Designing a nanobody against a minor tail protein

The target is a minor tail protein, possibly just one domain of it.

Target sequence: MAVGRRFHSVTQRLTGAPVATGDTVVWRAPWPCRVTHIRAYRTGGAANAVNAKINSTNVLSANLTAGSSAFASGATDQTDDAGVGSGKMAAGDVLAFTVVSGDGTLLVLQADIEIDKDVTEL

Starting nanobody: QVQLVESGGGSVQAGGSLRLSCAASGYTDDIGYVGWFRQAPGKEREGVAALETVLGSTYYADSVKGRFTVSLDNAKNTVYLQMNSLKPEDTALYYCAATEGGGGSVLDTRPYTYWGQGTQVTVSA

Each chain is numbered sequentially, without an antibody numbering scheme. The site is a patch of strands and loops rich in alanine, serine and threonine, centred on target Ser61 to Ser68 and flanked by Ala47, Ala49, Ala75 and Asp77. All structures and binding effects here are model predictions, and experiments might show something different. Each step is made on the best design so far and compared with it.

Step 1 changes binder Ser105 to Trp in CDR3, and predicted binding is reduced. The serine hydrogen bonds to target Asp77 and pairs backbones with Ala75. The tryptophan variant cannot be placed reliably, perhaps because the loop as arranged here cannot accommodate the ring.

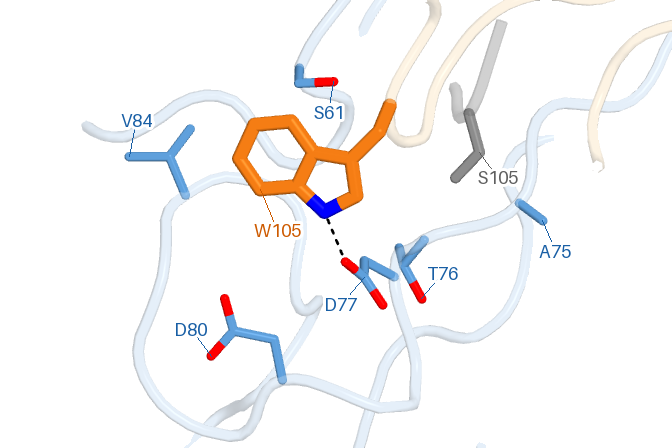
Ser105 to Trp near target Ala75, Thr76 and Asp77, with the old side chain gray, the new one orange and target residues blue. The close-ups each come from a single predicted structure, whose polar contacts are dashed; some don't hold up in repeat predictions, and the text doesn't count them.

Step 2, Glu52 to Tyr in CDR2, reduces predicted binding. Glutamate hydrogen bonds to target Thr65, and a rigid aromatic ring may be unable to reproduce that geometry. The variant's position on the target is uncertain.

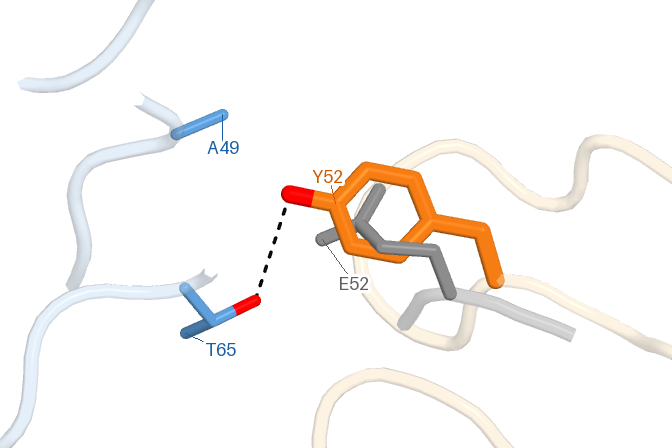
Glu52 to Tyr beside target Ala49 and Thr65.

Step 3 takes CDR3 Gly104 to Ser, and predicted binding is greatly reduced. The glycine backbone hydrogen bonds to target Ser61 and Ala62, while the serine version yields no trustworthy complex. In this design, even a small side chain may disturb that close approach.

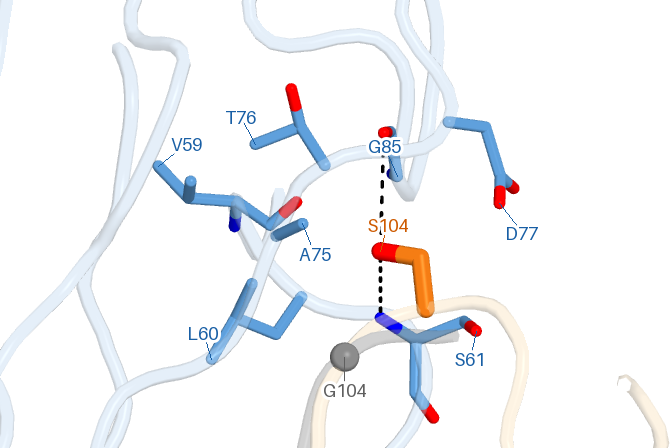
Gly104 to Ser near target Ser61, Ala75 and Asp77.

With Gly102 to Ser in step 4, predicted binding is sharply reduced. This CDR3 glycine forms a backbone hydrogen bond with the backbone of target Thr65, and the variant has no dependable placement.

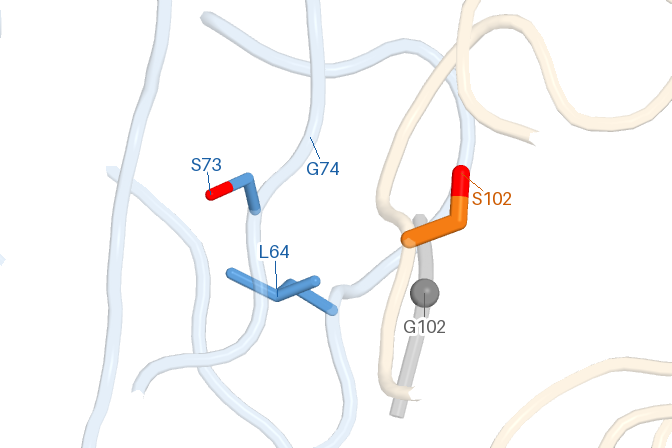
Gly102 to Ser near target Leu64, Ser73 and Gly74.

Step 5 tries Gly102 to Ile, again with much reduced predicted binding and an uncertain complex. Since a small polar residue and a larger hydrophobic one both lose, the Thr65 pairing probably depends on glycine's small size or backbone freedom.

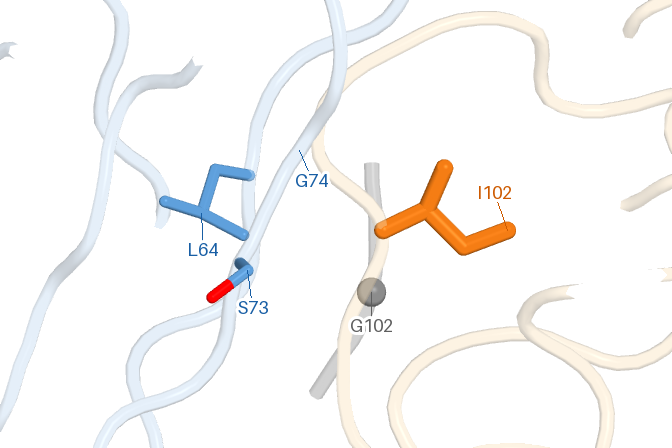
Gly102 to Ile, overlaid on the earlier design's pose, near target Leu64, Ser73 and Gly74.

Step 6 changes Thr99 to Leu in CDR3, and predicted binding is greatly improved. Neither residue touches the target consistently, so direct contacts don't explain the gain; leucine may help shape the loop. Elsewhere, binder Asp30 gains contact with target Gly67 and a hydrogen bond to the Ser68 backbone, and binder Val54 moves from Ala47 to Ala49. Binder Glu52 loses its bond to Thr65, and Leu55 its contact with Ala49. Leu99 is carried forward.

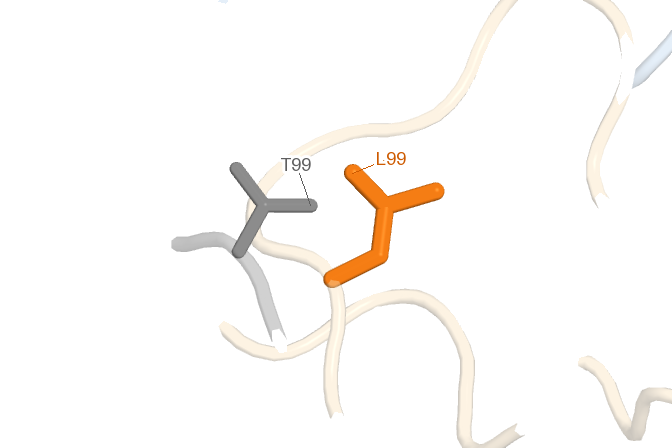
Thr99 to Leu, with no target residue close enough to draw.

In step 7, CDR2 Val54 becomes Ile, which improves predicted binding. Valine rests against target Ala49, whereas isoleucine also reaches Ala47, Asn48 and Thr65. Its extra carbon likely covers more of the methyl-rich surface formed by the alanines and threonine. Ile54 joins Leu99 in the best design so far.

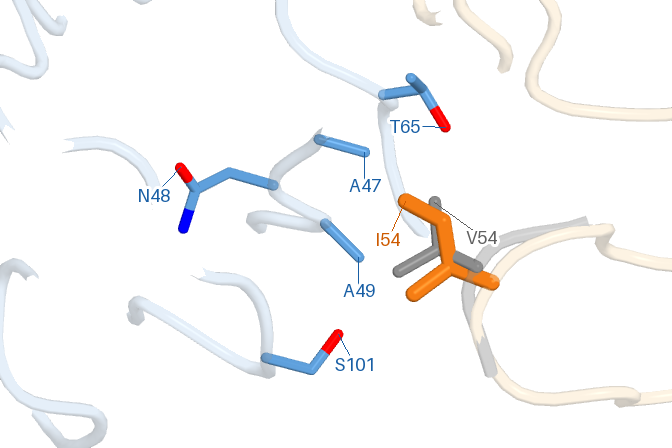
Val54 to Ile among target Ala47, Asn48, Ala49 and Thr65.

Step 8 is Ile31 to Tyr in CDR1, and predicted binding is heavily reduced. Isoleucine only grazes target Thr65, while tyrosine lies against Gly67 and hydrogen bonds to the Ser68 backbone. However, binder Asp29 loses target Ala46, Asp30 loses Gly67, and Glu52 trades its bond to Asn63 for one to Thr65. Despite gains at binder Leu55 and Gly104, the ring seems to displace neighbours that matter more.

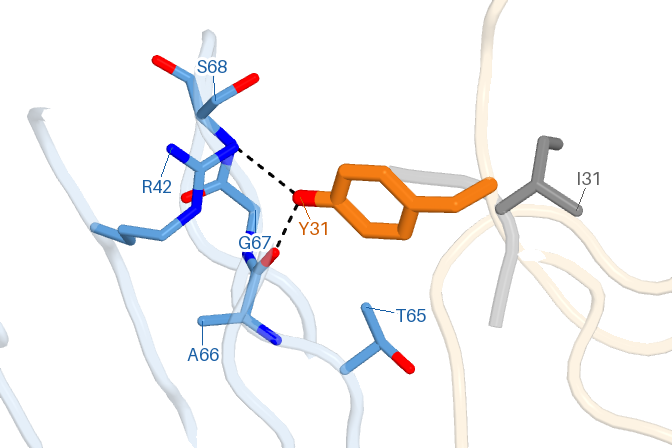
Ile31 to Tyr near target Thr65, Gly67 and Ser68.

Step 9 combines Asp30 to His with Ile54 to Gln, leaving predicted binding greatly reduced. Asp30 had touched target Gly67 and hydrogen bonded to Ser68, and Ile54 had covered the patch around Ala47 and Ala49. No reliable complex emerges. Losing the acid or making position 54 polar could each hurt, and this step cannot separate them.

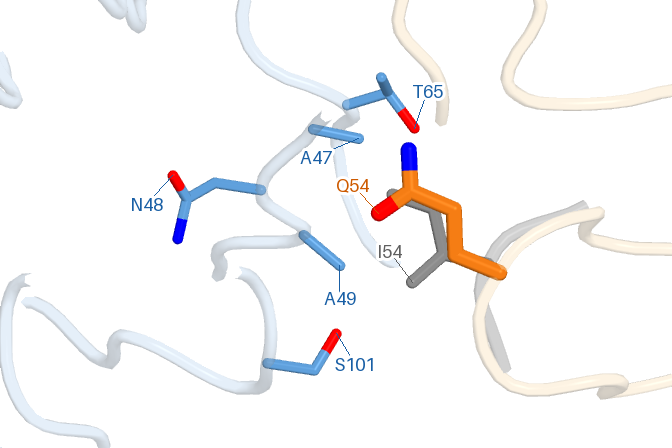
Ile54 to Gln, overlaid on the earlier design's pose, near target Ala47, Ala49 and Thr65.

For step 10, Gly103 to Trp, predicted binding is steeply reduced. In the best design so far, this CDR3 glycine hydrogen bonds along the backbone of target Ser61, Ala62 and Asn63. Such a snug fit probably leaves no room for an indole ring, and the variant's placement is unclear.

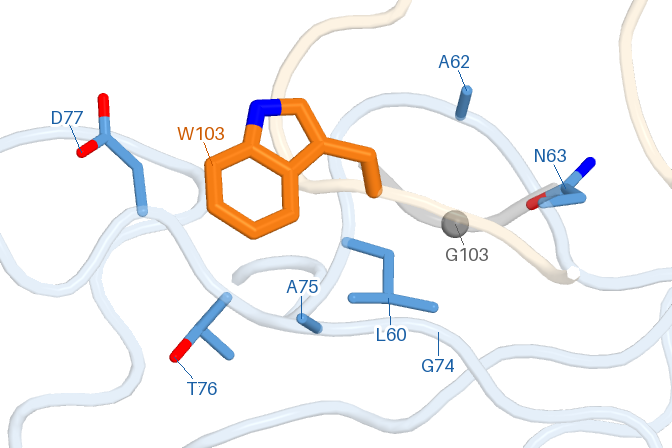
Gly103 to Trp near target Ala62, Asn63 and Ala75.

Step 11 changes CDR1 Tyr33 to Arg, and predicted binding is strongly reduced. Tyrosine sits against target Ala62 and hydrogen bonds to the Asn63 backbone. Arginine can donate hydrogen bonds too, but a flexible, charged chain likely suits this uncharged spot poorly. The variant cannot be positioned with confidence.

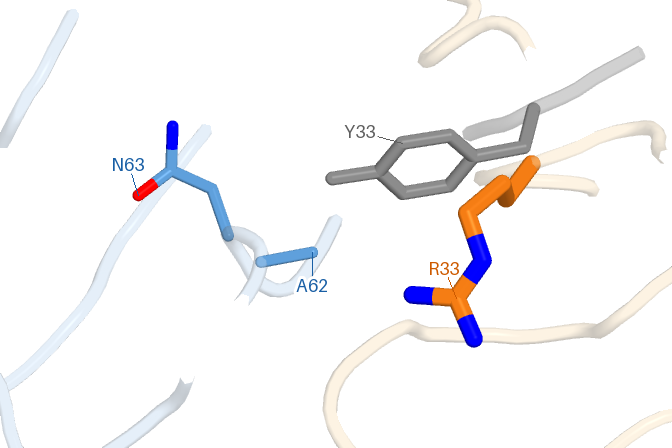
Tyr33 to Arg beside target Ala62 and Asn63.

Gly101 to Ala, in step 12, reduces predicted binding by a wide margin. This CDR3 glycine now pairs with the target Thr65 backbone, but alanine merely brushes Ser73, and the nanobody shifts. Binder Glu52 and Leu55 pick up target Thr65 and Ala47 respectively, while Asp29 and Asp30 lose contacts with Ala46, Gly67 and the Ser68 backbone. A single methyl group appears enough to unseat the loop.

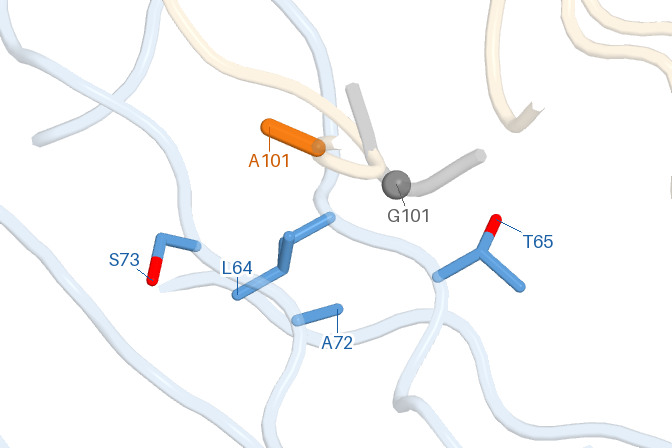
Gly101 to Ala near target Leu64, Thr65 and Ser73.

Step 13 changes Asp30 to Ile in CDR1, and predicted binding is much reduced, with no convincing complex. Aspartate hydrogen bonds to both the side chain and backbone of target Ser68. An isoleucine side chain cannot do that, which suggests this loop needs a polar partner.

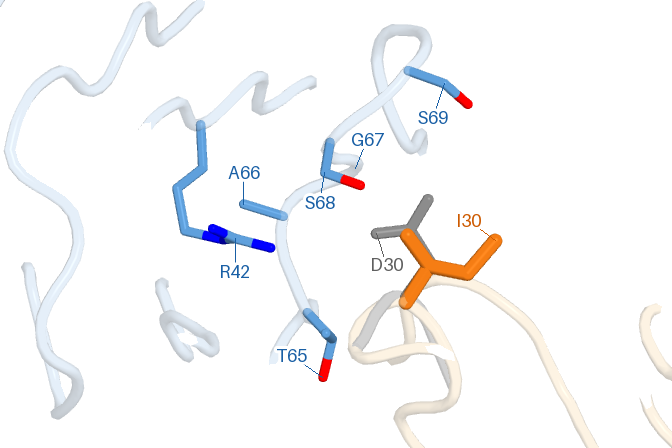
Asp30 to Ile, overlaid on the earlier design's pose, near target Arg42, Gly67 and Ser68.

Step 14 takes Ile54 to Gly, greatly reducing predicted binding. The contacts with target Ala47, Asn48, Ala49 and Thr65 vanish, as does binder Glu52's bond to Asn63. Together with the valine result, this suggests the patch rewards hydrophobic coverage.

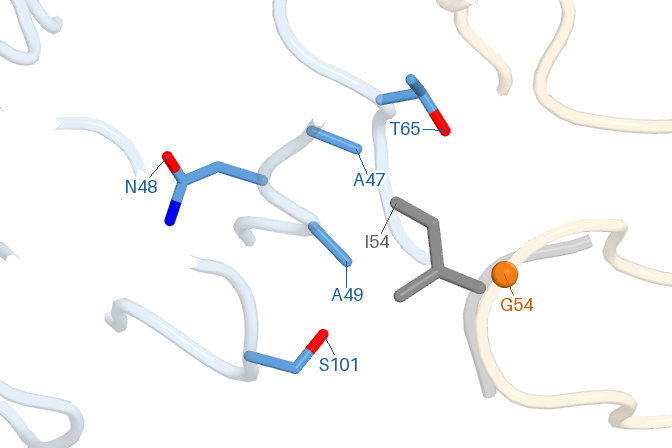
Ile54 to Gly near target Ala47, Asn48, Ala49 and Thr65.

Step 15 pairs Gly104 to Ser with Ser105 to Trp, and predicted binding is improved. By this stage the old residues only skim the target. Ser104 hydrogen bonds to the backbones of target Ser61, Ala75 and Gly85 and nestles against Thr76 and Asp77. Trp105 lies across Ala75, Asp77 and Thr79 and bonds to the Thr76 backbone. Binder Val106 regains target Ala62, while Gly103 loses its bond to Asn63.

Both changes are kept, although each lost alone on the starting design. They may need each other, or the design containing Leu99 and Ile54 may present the loop differently. Neither was tested singly on that design, so neither gets the credit.

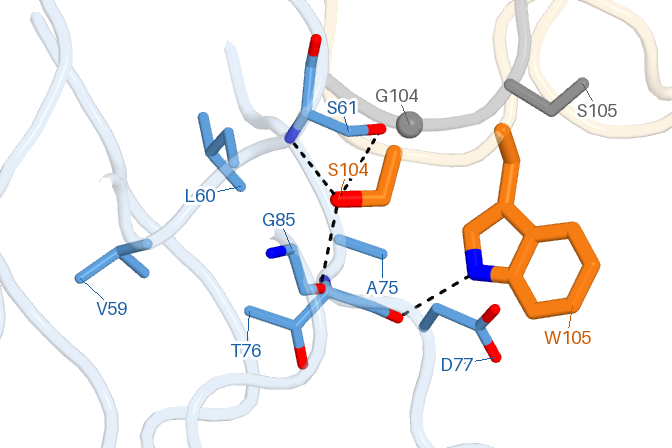
Gly104 to Ser and Ser105 to Trp near target Ser61, Ala75, Thr76, Asp77 and Gly85.

Step 16, Asp29 to Val in CDR1, leaves predicted binding sharply reduced and the placement uncertain. Aspartate's only steady contact is with target Ala46, which hardly explains so large a loss. Its charge or its effect on loop shape may matter.

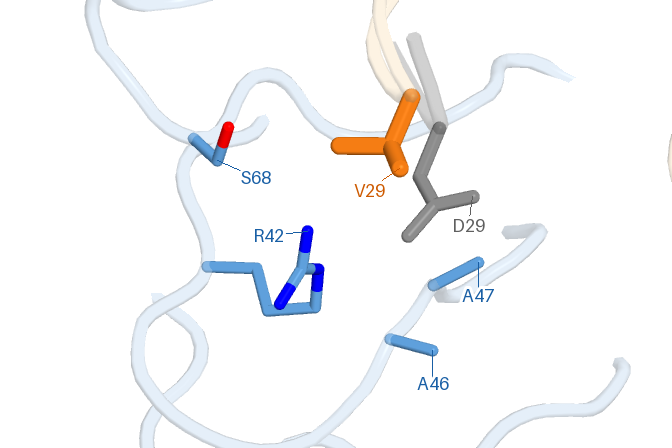
Asp29 to Val near target Arg42, Ala46 and Ser68.

The best design overall comes from step 15 and carries Ile54, Leu99, Ser104 and Trp105. Its predicted binding is greatly improved over the start, and its interface is modelled with confidence.

Final nanobody: QVQLVESGGGSVQAGGSLRLSCAASGYTDDIGYVGWFRQAPGKEREGVAALETILGSTYYADSVKGRFTVSLDNAKNTVYLQMNSLKPEDTALYYCAALEGGGSWVLDTRPYTYWGQGTQVTVSA

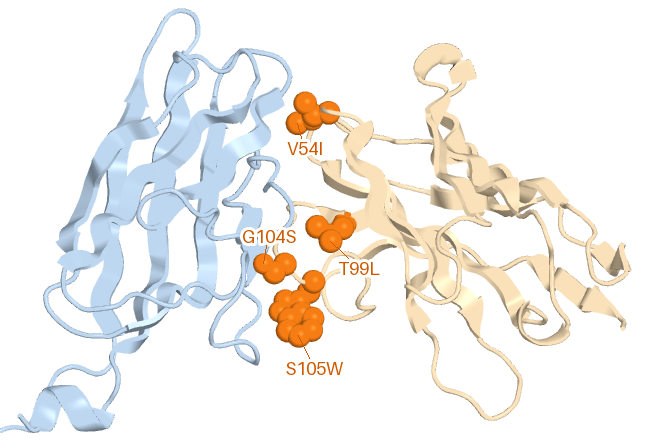
The final complex, with the target pale blue, the binder pale orange and side chains that differ from the start as orange spheres.

The predictions favor a binder whose CDR3 lies close along the target backbone, with glycines at 101 to 103 running past target Ala62 to Thr65. Leucine is preferred at binder position 99, apparently for an indirect role. Ser104 and Trp105, taken together in this design, add backbone hydrogen bonds and a broad ring around target Ala75 to Thr79.

In CDR2, the predictions favor hydrophobic Ile54 over target Ala47, Ala49 and Thr65, with Glu52 bonding to Asn63. In CDR1 they favor Asp29 by target Ala46, Tyr33 against Ala62 and Asn63, and Asp30, which bonds to Ser68 and forms a salt bridge with Arg42 in the final model. Binder Tyr59 and Val106 also touch target Ala62 but were never varied. The predictions argue against adding side chains at binder positions 101 to 103, making either CDR1 aspartate hydrophobic, stripping the side chain from 54, or putting tyrosine at 31 or 52 or arginine at 33.